The starting design was a 120-residue nanobody directed at stress-induced-phosphoprotein 1 from Endopterygota, whose sequence here may represent a single domain.

Target sequence: METAKMINLLKEKGNVALGSENYSEAIDIYTKAIQLDDKNHVLYSNRSAAYVKAGKYEEALQDANKTIELNPTWVKGYSRKGTALSFMQKYTEAISAYSDGK

Starting nanobody: QVQLQESGGGLVQAGGSLRLSCAASGSVSSIVIAGWYRQAPGKQRELVAHSHIIGNTEYADSVKGRFTISRDNAKNTVYLQMNSLKPEDTAVYYCNAFVEDRDGDVDAYWGQGTQVTVSS

Predicted starting complex, target first:
């Protein structure tokens, strides 16, 4: 199986776990996918969302920042950053992050 | 698309109370951060209060103890209870909301404003 196909299968499996509220499993699966391709901003974005659901907000923020680093024009990265910051009760910074995604 | 509609403004005597409402309609999944801002004539718009989806709130010093922000997530509605009103509270009050859609994208929206006038 090509590495690209393996990454897509892991991403889809992680998405199913996340949608089933299996947040630790989703995080583990996205982490495996990232080990195969550590420059795919979508994987970091998905893991950031899973980290928020798991209550791991600092880790979510780190992944949101990585998402933005890898694709600075992708609006979702800034939404991930704003959301992580908002759950960390850093509301001024969260609002700024949401605005940067425009 | 999301629209915010304020209501509840009006004329009230100093010491009185008003309750502002802001109803969100359209493609609303959740309101992550909701807020009220106000702008008096010749002044810049200033923050009055914020409410986060998990229940945390912030208030401007000038309104602490007198104003209470609250929300009804089932109705996608945000409230500002304004007690012990002073002439200095006279302003147009604007609702602001950071709304998450089903895809996880968060956008900011503003209402049209509602006038609050406090007479001495």

Numbering runs sequentially along each chain, with no antibody scheme applied. All structures and outcomes were computed, with effects on binding predicted from modelled interfaces and none of them measured.

The nanobody met a mostly helical surface through CDR2 and CDR3. In CDR2, H52 hydrogen-bonded to the side chain and backbone of target S86 and lay against target S86, F87 and Y91. Binder I54 also touched target F87, and binder N56 hydrogen-bonded to target Q89. In CDR3, F98 rested on target I95 and Y98, while V106 contacted target S79 and Y98 and made a backbone hydrogen bond to that serine. Target K76 formed a backbone hydrogen bond with binder D103 and a salt bridge with binder D105. Each step below applied its swaps to the nanobody that was then the running best.

## Step 1: F98→Y

The swap F98→Y in CDR3 was expected to help, and it entered the running best. Like the phenylalanine, the tyrosine lay against target I95 and Y98, and binder I53 gained a contact with target F87. Tyrosine keeps the aromatic ring that suits this hydrophobic patch while adding a polar tip. No hydrogen bond to the target appeared for that hydroxyl, so the source of the gain was uncertain.

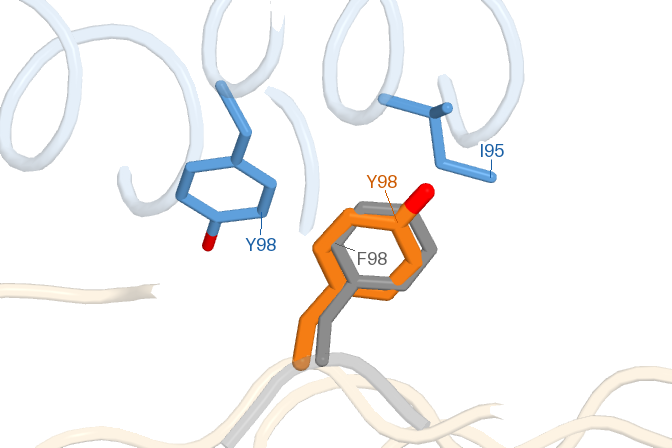
Binder F98→Y beside target I95 and Y98, with the old side chain in gray, the new one in orange and target residues in blue. Dashes in these pictures mark polar contacts in a single prediction; the text goes by what most predictions agree on, which may be fewer bonds.

## Step 2: N56→L

For N56→L in CDR2, the predicted effect was negative, and asparagine stayed. In the running best its amide hydrogen-bonded to target Q89 and Y91. Leucine still touched the glutamine but could form neither bond, which suggested that this polar edge of the site suited a polar partner.

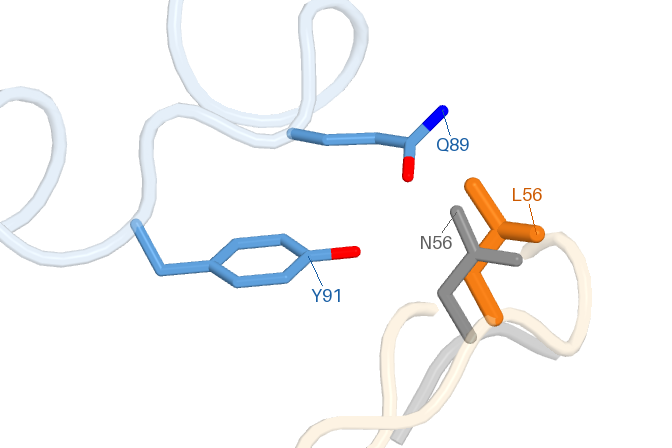
Binder N56→L with target Q89 and Y91.

## Step 3: I53→T + D103→S

Together, I53→T in CDR2 and D103→S in CDR3 were expected to hurt badly, and neither was kept. The isoleucine had leaned on target F87, whereas the smaller, more polar threonine found no consistent partner. Serine preserved the backbone hydrogen bond to target K76 but removed a negative charge near that lysine. Either change could have contributed.

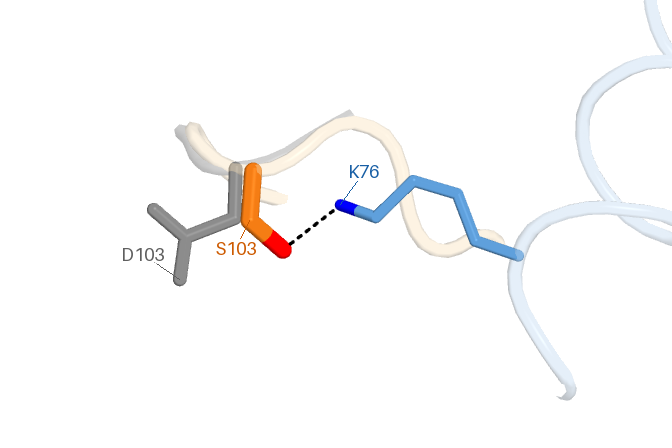
Binder D103→S with target K76.

## Step 4: Y98→T

Y98→T had a strongly negative predicted effect and was dropped. The binder's tyrosine had covered target I95 and Y98, but with threonine there the nanobody could not be placed reliably. A short side chain probably could not span the surface that the ring had occupied.

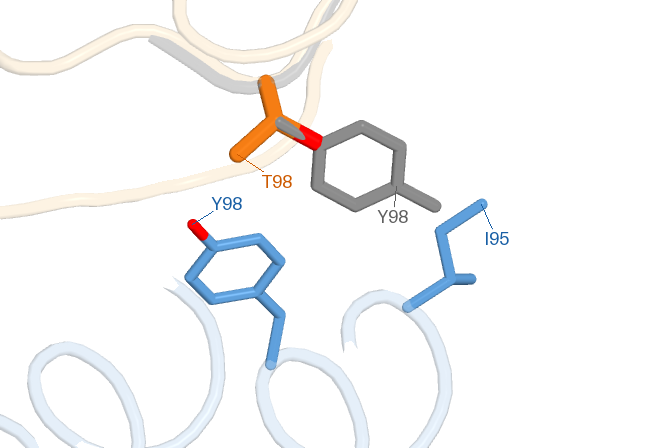
Binder Y98→T with target I95 and Y98, the variant laid onto the earlier design's pose.

## Step 5: D105→N

Making the swap D105→N in CDR3 was expected to help, and it was carried forward. In the running best, the aspartate no longer showed its original salt bridge and only grazed target K76 and S79. Asparagine brushed the same residues and target V75. These faint contacts explained little, though shedding a charge that lacked a firm partner may have lowered the cost of excluding water.

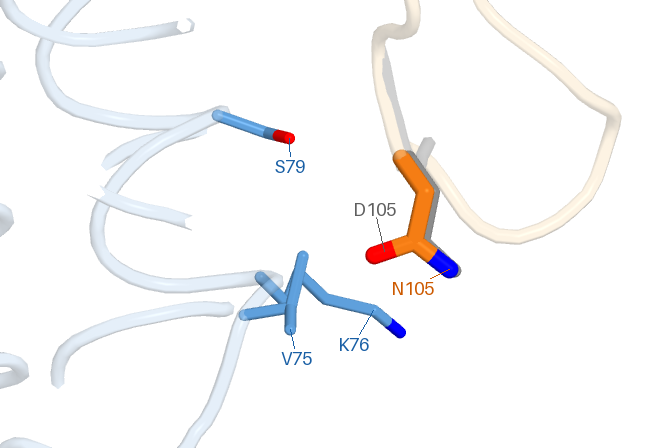
Binder D105→N with target V75, K76 and S79.

## Step 6: H52→F

The predicted effect of H52→F in CDR2 was negative, so histidine remained. Phenylalanine kept the contact with target Y91 but lost those with S86 and F87, including the hydrogen bonds to the serine. Other binder residues adjusted: I33 moved from target S86 to I95, I54 reached target Q89, and N56 picked up a hydrogen bond to target Y91. These gains apparently could not replace a ring able to both pack and hydrogen-bond.

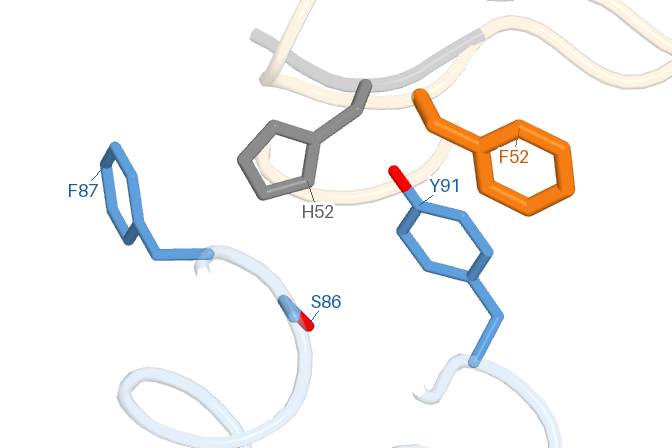
Binder H52→F with target S86, F87 and Y91.

## Step 7: Y98→F + G104→D

The CDR3 pair Y98→F + G104→D was expected to hurt substantially and was set aside. Phenylalanine retained the contacts with target I95 and Y98. Where glycine had skimmed target K76, S79 and R80, aspartate lay against the arginine and formed a salt bridge with it. Despite that attractive pairing, the variant had undone the helpful swap of step 1 and given up a flexible glycine, and the two effects could not be separated.

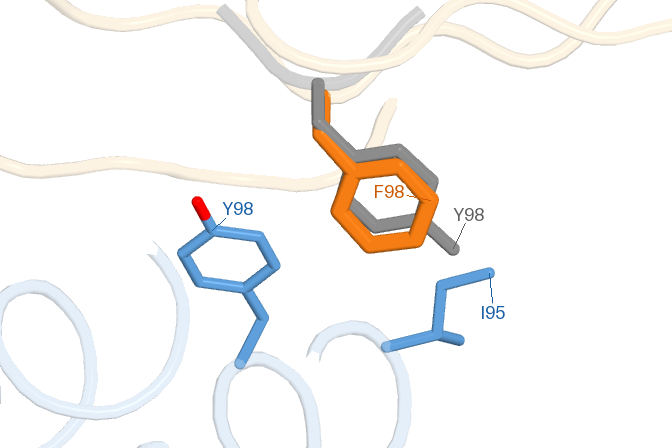
Binder Y98→F with target I95 and Y98.

## Step 8: I53→G

With I53→G, the predicted effect was strongly negative, and isoleucine was retained. Removing the side chain removed its contact with target F87. The glycine made a backbone hydrogen bond to target S86, but binder H52 lost its bond to that serine's backbone, while binder H50 came against target Y91. The isoleucine thus seemed both to cover the target's ring and to help position CDR2.

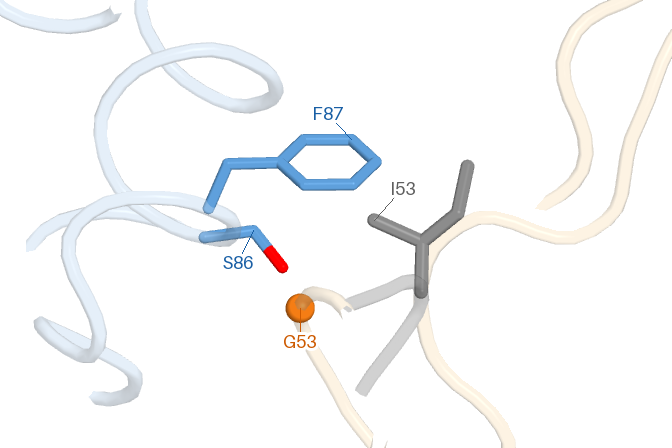
Binder I53→G with target S86 and F87, the old binder laid onto the new pose.

## Step 9: I53→V + V106→H

Combining I53→V in CDR2 with V106→H in CDR3 was expected to hurt severely, and both were discarded. No trustworthy binding arrangement emerged. Previously, binder I53 had touched target F87, and binder V106 had sat against target S79 and Y98 with a backbone hydrogen bond to the serine. Shortening the first side chain or putting a larger, polar ring at the second could each have disturbed the fit.

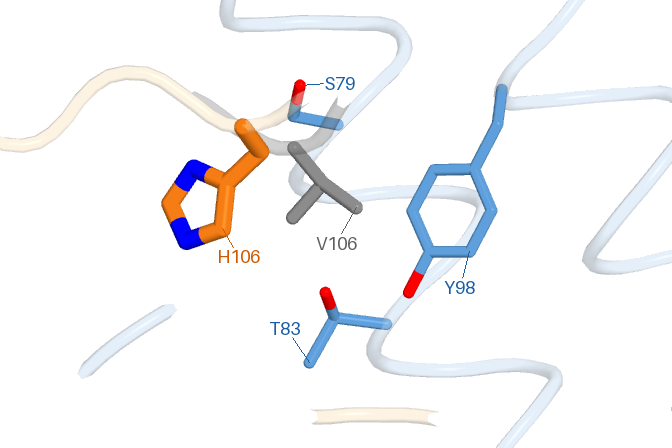
Binder V106→H with target S79, T83 and Y98, the variant laid onto the earlier design's pose.

## Step 10: N105→A

The predicted effect of N105→A was neutral, leaving the running best unchanged. Asparagine had made only glancing contact with target V75, K76 and S79, and alanine grazed just the serine. The amide therefore seemed dispensable, consistent with step 5 having helped through the removal of aspartate.

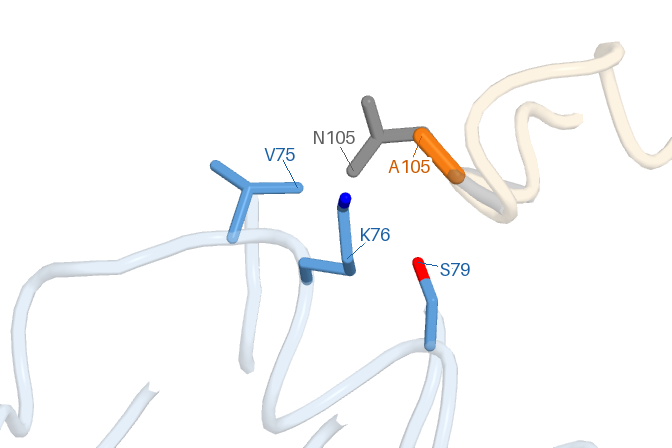
Binder N105→A with target V75, K76 and S79.

## Step 11: I53→L

I53→L was expected to hurt and was not adopted. Isoleucine had rested against target F87, but leucine made only marginal contact with it. The two are equal in size and similarly hydrophobic, so the loss probably came from shape, with leucine's branch lying one carbon farther from the backbone.

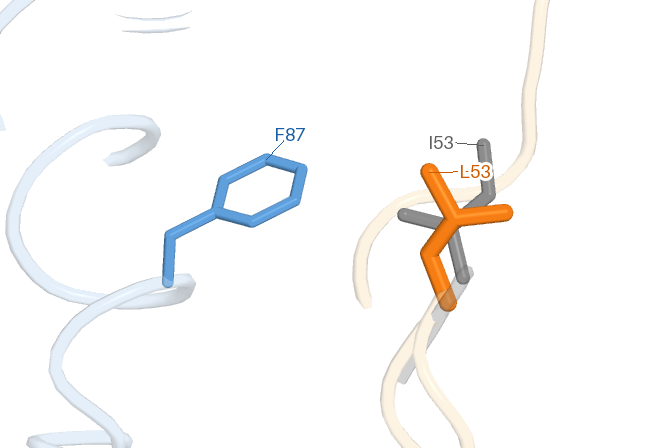
Binder I53→L with target F87.

## Step 12: V32→I + D107→N

For V32→I in CDR1 plus D107→N in CDR3, the predicted effect was positive, and both joined the running best. Isoleucine, like valine, only brushed target S86 and Y98. The aspartate had lacked a lasting target contact, whereas asparagine hydrogen-bonded to target K102. Binder E100 also gained a salt bridge with target R80. The visible gains lay in CDR3, but neither swap was tested alone, so the credit belonged to the pair.

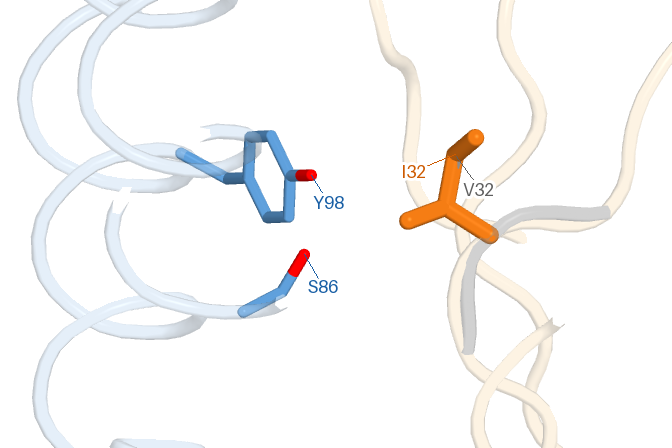
Binder V32→I with target S86 and Y98.

## Step 13: I54→L

The swap I54→L in CDR2 was expected to make little difference, and isoleucine stayed in place. Both side chains lay against target F87. Unlike its neighbor at 53, this binder position appeared to accept either branching pattern.

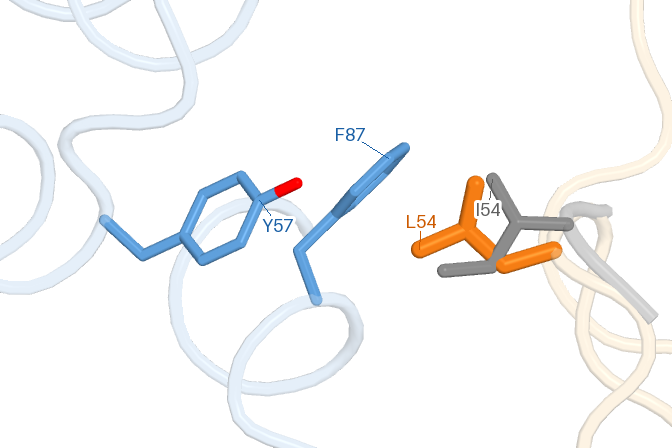
Binder I54→L with target Y57 and F87.

## Step 14: Y98→T

Tried on the updated running best, Y98→T again had a strongly negative predicted effect and was rejected. Without the binder's ring over target I95 and Y98, the placement of the nanobody once more became uncertain. The swaps adopted since step 4 had apparently not relieved the dependence on this contact.

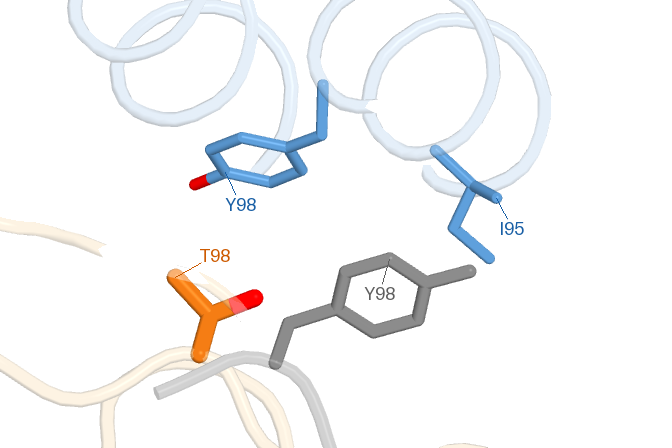
Binder Y98→T with target I95 and Y98.

## Step 15: V106→A

V106→A was expected to hurt considerably, so valine was kept. Alanine still touched target S79 and Y98 and held the backbone hydrogen bond to the serine, but lost the one that valine's backbone had made to target K102. A hydrogen bond gained between binder N56 and target Q89 did not compensate. Valine's branched side chain probably filled the space better and steadied the loop's backbone.

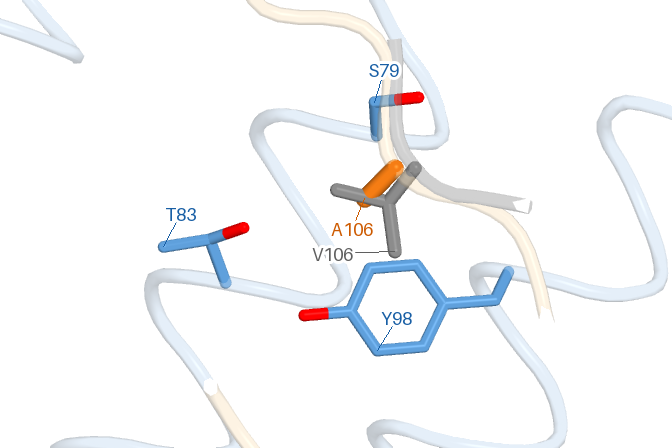
Binder V106→A with target S79, T83 and Y98.

## Step 16: I53→M

Exchanging I53→M had an essentially neutral predicted effect and did not alter the running best. Methionine maintained the contact with target F87. Its flexible, unbranched chain could presumably reach the ring in a way that leucine could not.

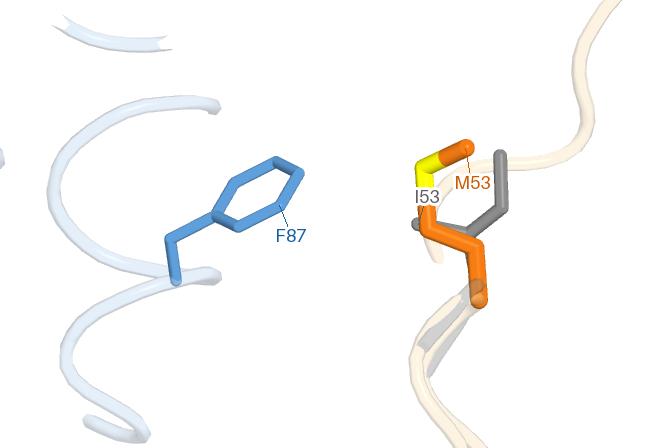
Binder I53→M with target F87.

## Step 17: N105→L

N105→L was expected neither to help nor to hurt, and asparagine remained. Leucine settled against target V75 and K76, which asparagine had only skimmed along with S79. The closer contact brought no predicted gain, suggesting that this position lay at a tolerant margin of the interface.

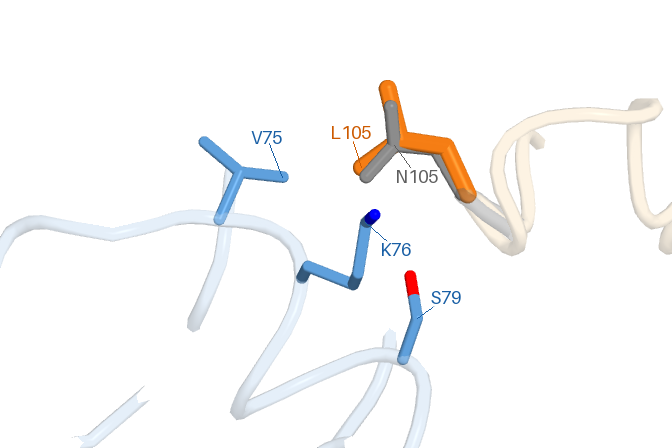
Binder N105→L with target V75, K76 and S79.

## Step 18: I54→F

The predicted effect of I54→F was strongly negative, and the swap was not retained. Phenylalanine contacted target F87 just as isoleucine had, so the contacts did not account for the loss. Since leucine had been tolerated, a larger, rigid ring may have fitted the space poorly.

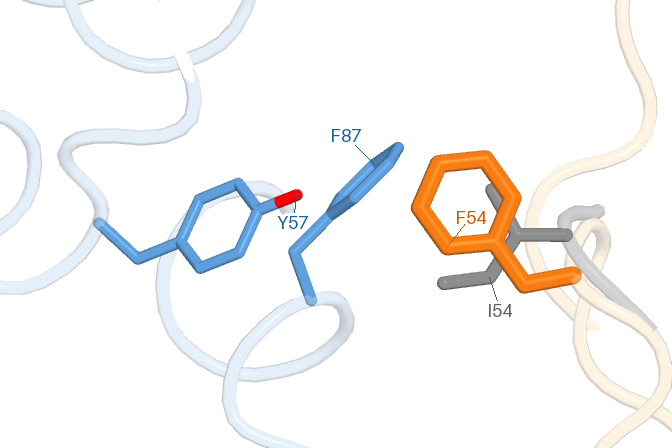
Binder I54→F with target Y57 and F87.

## Step 19: G104→R

Introducing G104→R was expected to hurt markedly, and glycine was preserved. Glycine had lightly touched target K76, S79 and R80. Arginine lay against target R80 and made a backbone hydrogen bond to it, but brought two positive charges together, and the salt bridge from binder E100 to that residue disappeared. Repulsion was a plausible cause. The variant with aspartate here had also fared badly, albeit with a second swap, so glycine's small size or flexibility may have mattered too.

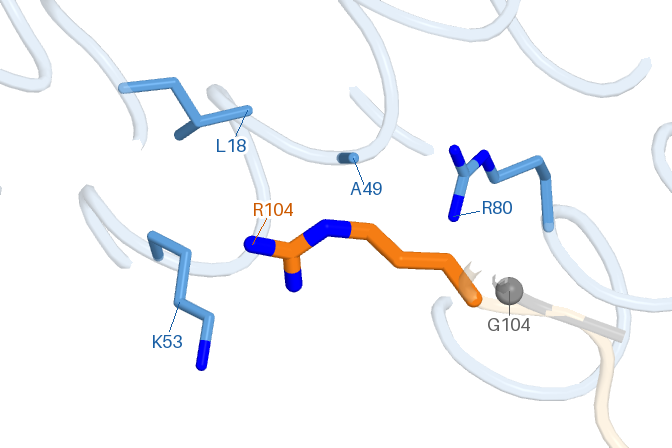
Binder G104→R with target L18, A49, K53 and R80.

## The final design and what the target favored

The best design overall came from step 12 and carried V32→I + F98→Y + D105→N + D107→N. Its predicted binding was far better than that of the starting nanobody, and its interface was modelled with confidence.

Final nanobody: QVQLQESGGGLVQAGGSLRLSCAASGSVSSIIIAGWYRQAPGKQRELVAHSHIIGNTEYADSVKGRFTISRDNAKNTVYLQMNSLKPEDTAVYYCNAYVEDRDGNVNAYWGQGTQVTVSS

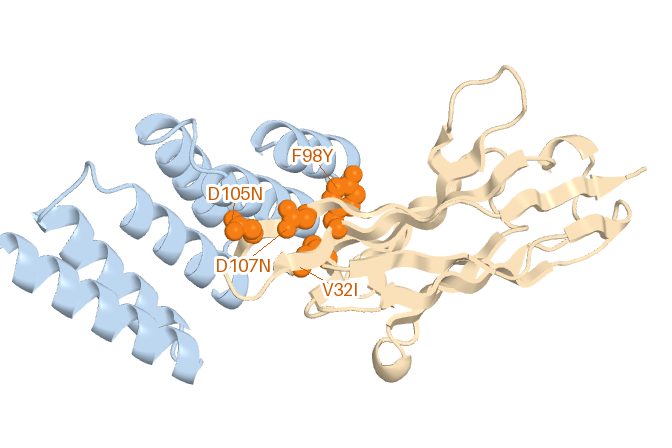
The whole final complex, with the target in pale blue, the binder in pale orange and the side chains that differ from the start as orange spheres.

In CDR3, the predictions favored an aromatic ring at binder position 98 over target I95 and Y98, with tyrosine ahead of phenylalanine. They favored valine at 106, against target S79 and Y98, with its backbone bonded to target S79 and K102. Around these, binder E100 paired with target R80, the backbone of binder D103 bonded to target K76, and binder N107 bonded to target K102, although none of the three was tested alone. Binder position 105 accepted asparagine, alanine or leucine, with asparagine preferred to aspartate.

In CDR2, the predictions favored histidine at 52 for hydrogen bonding to target S86, and nonpolar, non-aromatic side chains against target F87: isoleucine or methionine at 53, and isoleucine or leucine at 54. Asparagine was preferred to leucine at 56, beside target Q89, though its hydrogen bonds varied between models and were absent from the final one. Binder I33 and E58 added contacts with target S86 and Y91, respectively.

The changes to avoid, according to the predictions, were shrinking binder residues 53, 98 or 106, placing leucine at 53 or phenylalanine at 52 or 54, and replacing G104 with a charged residue, particularly a positive one next to target R80.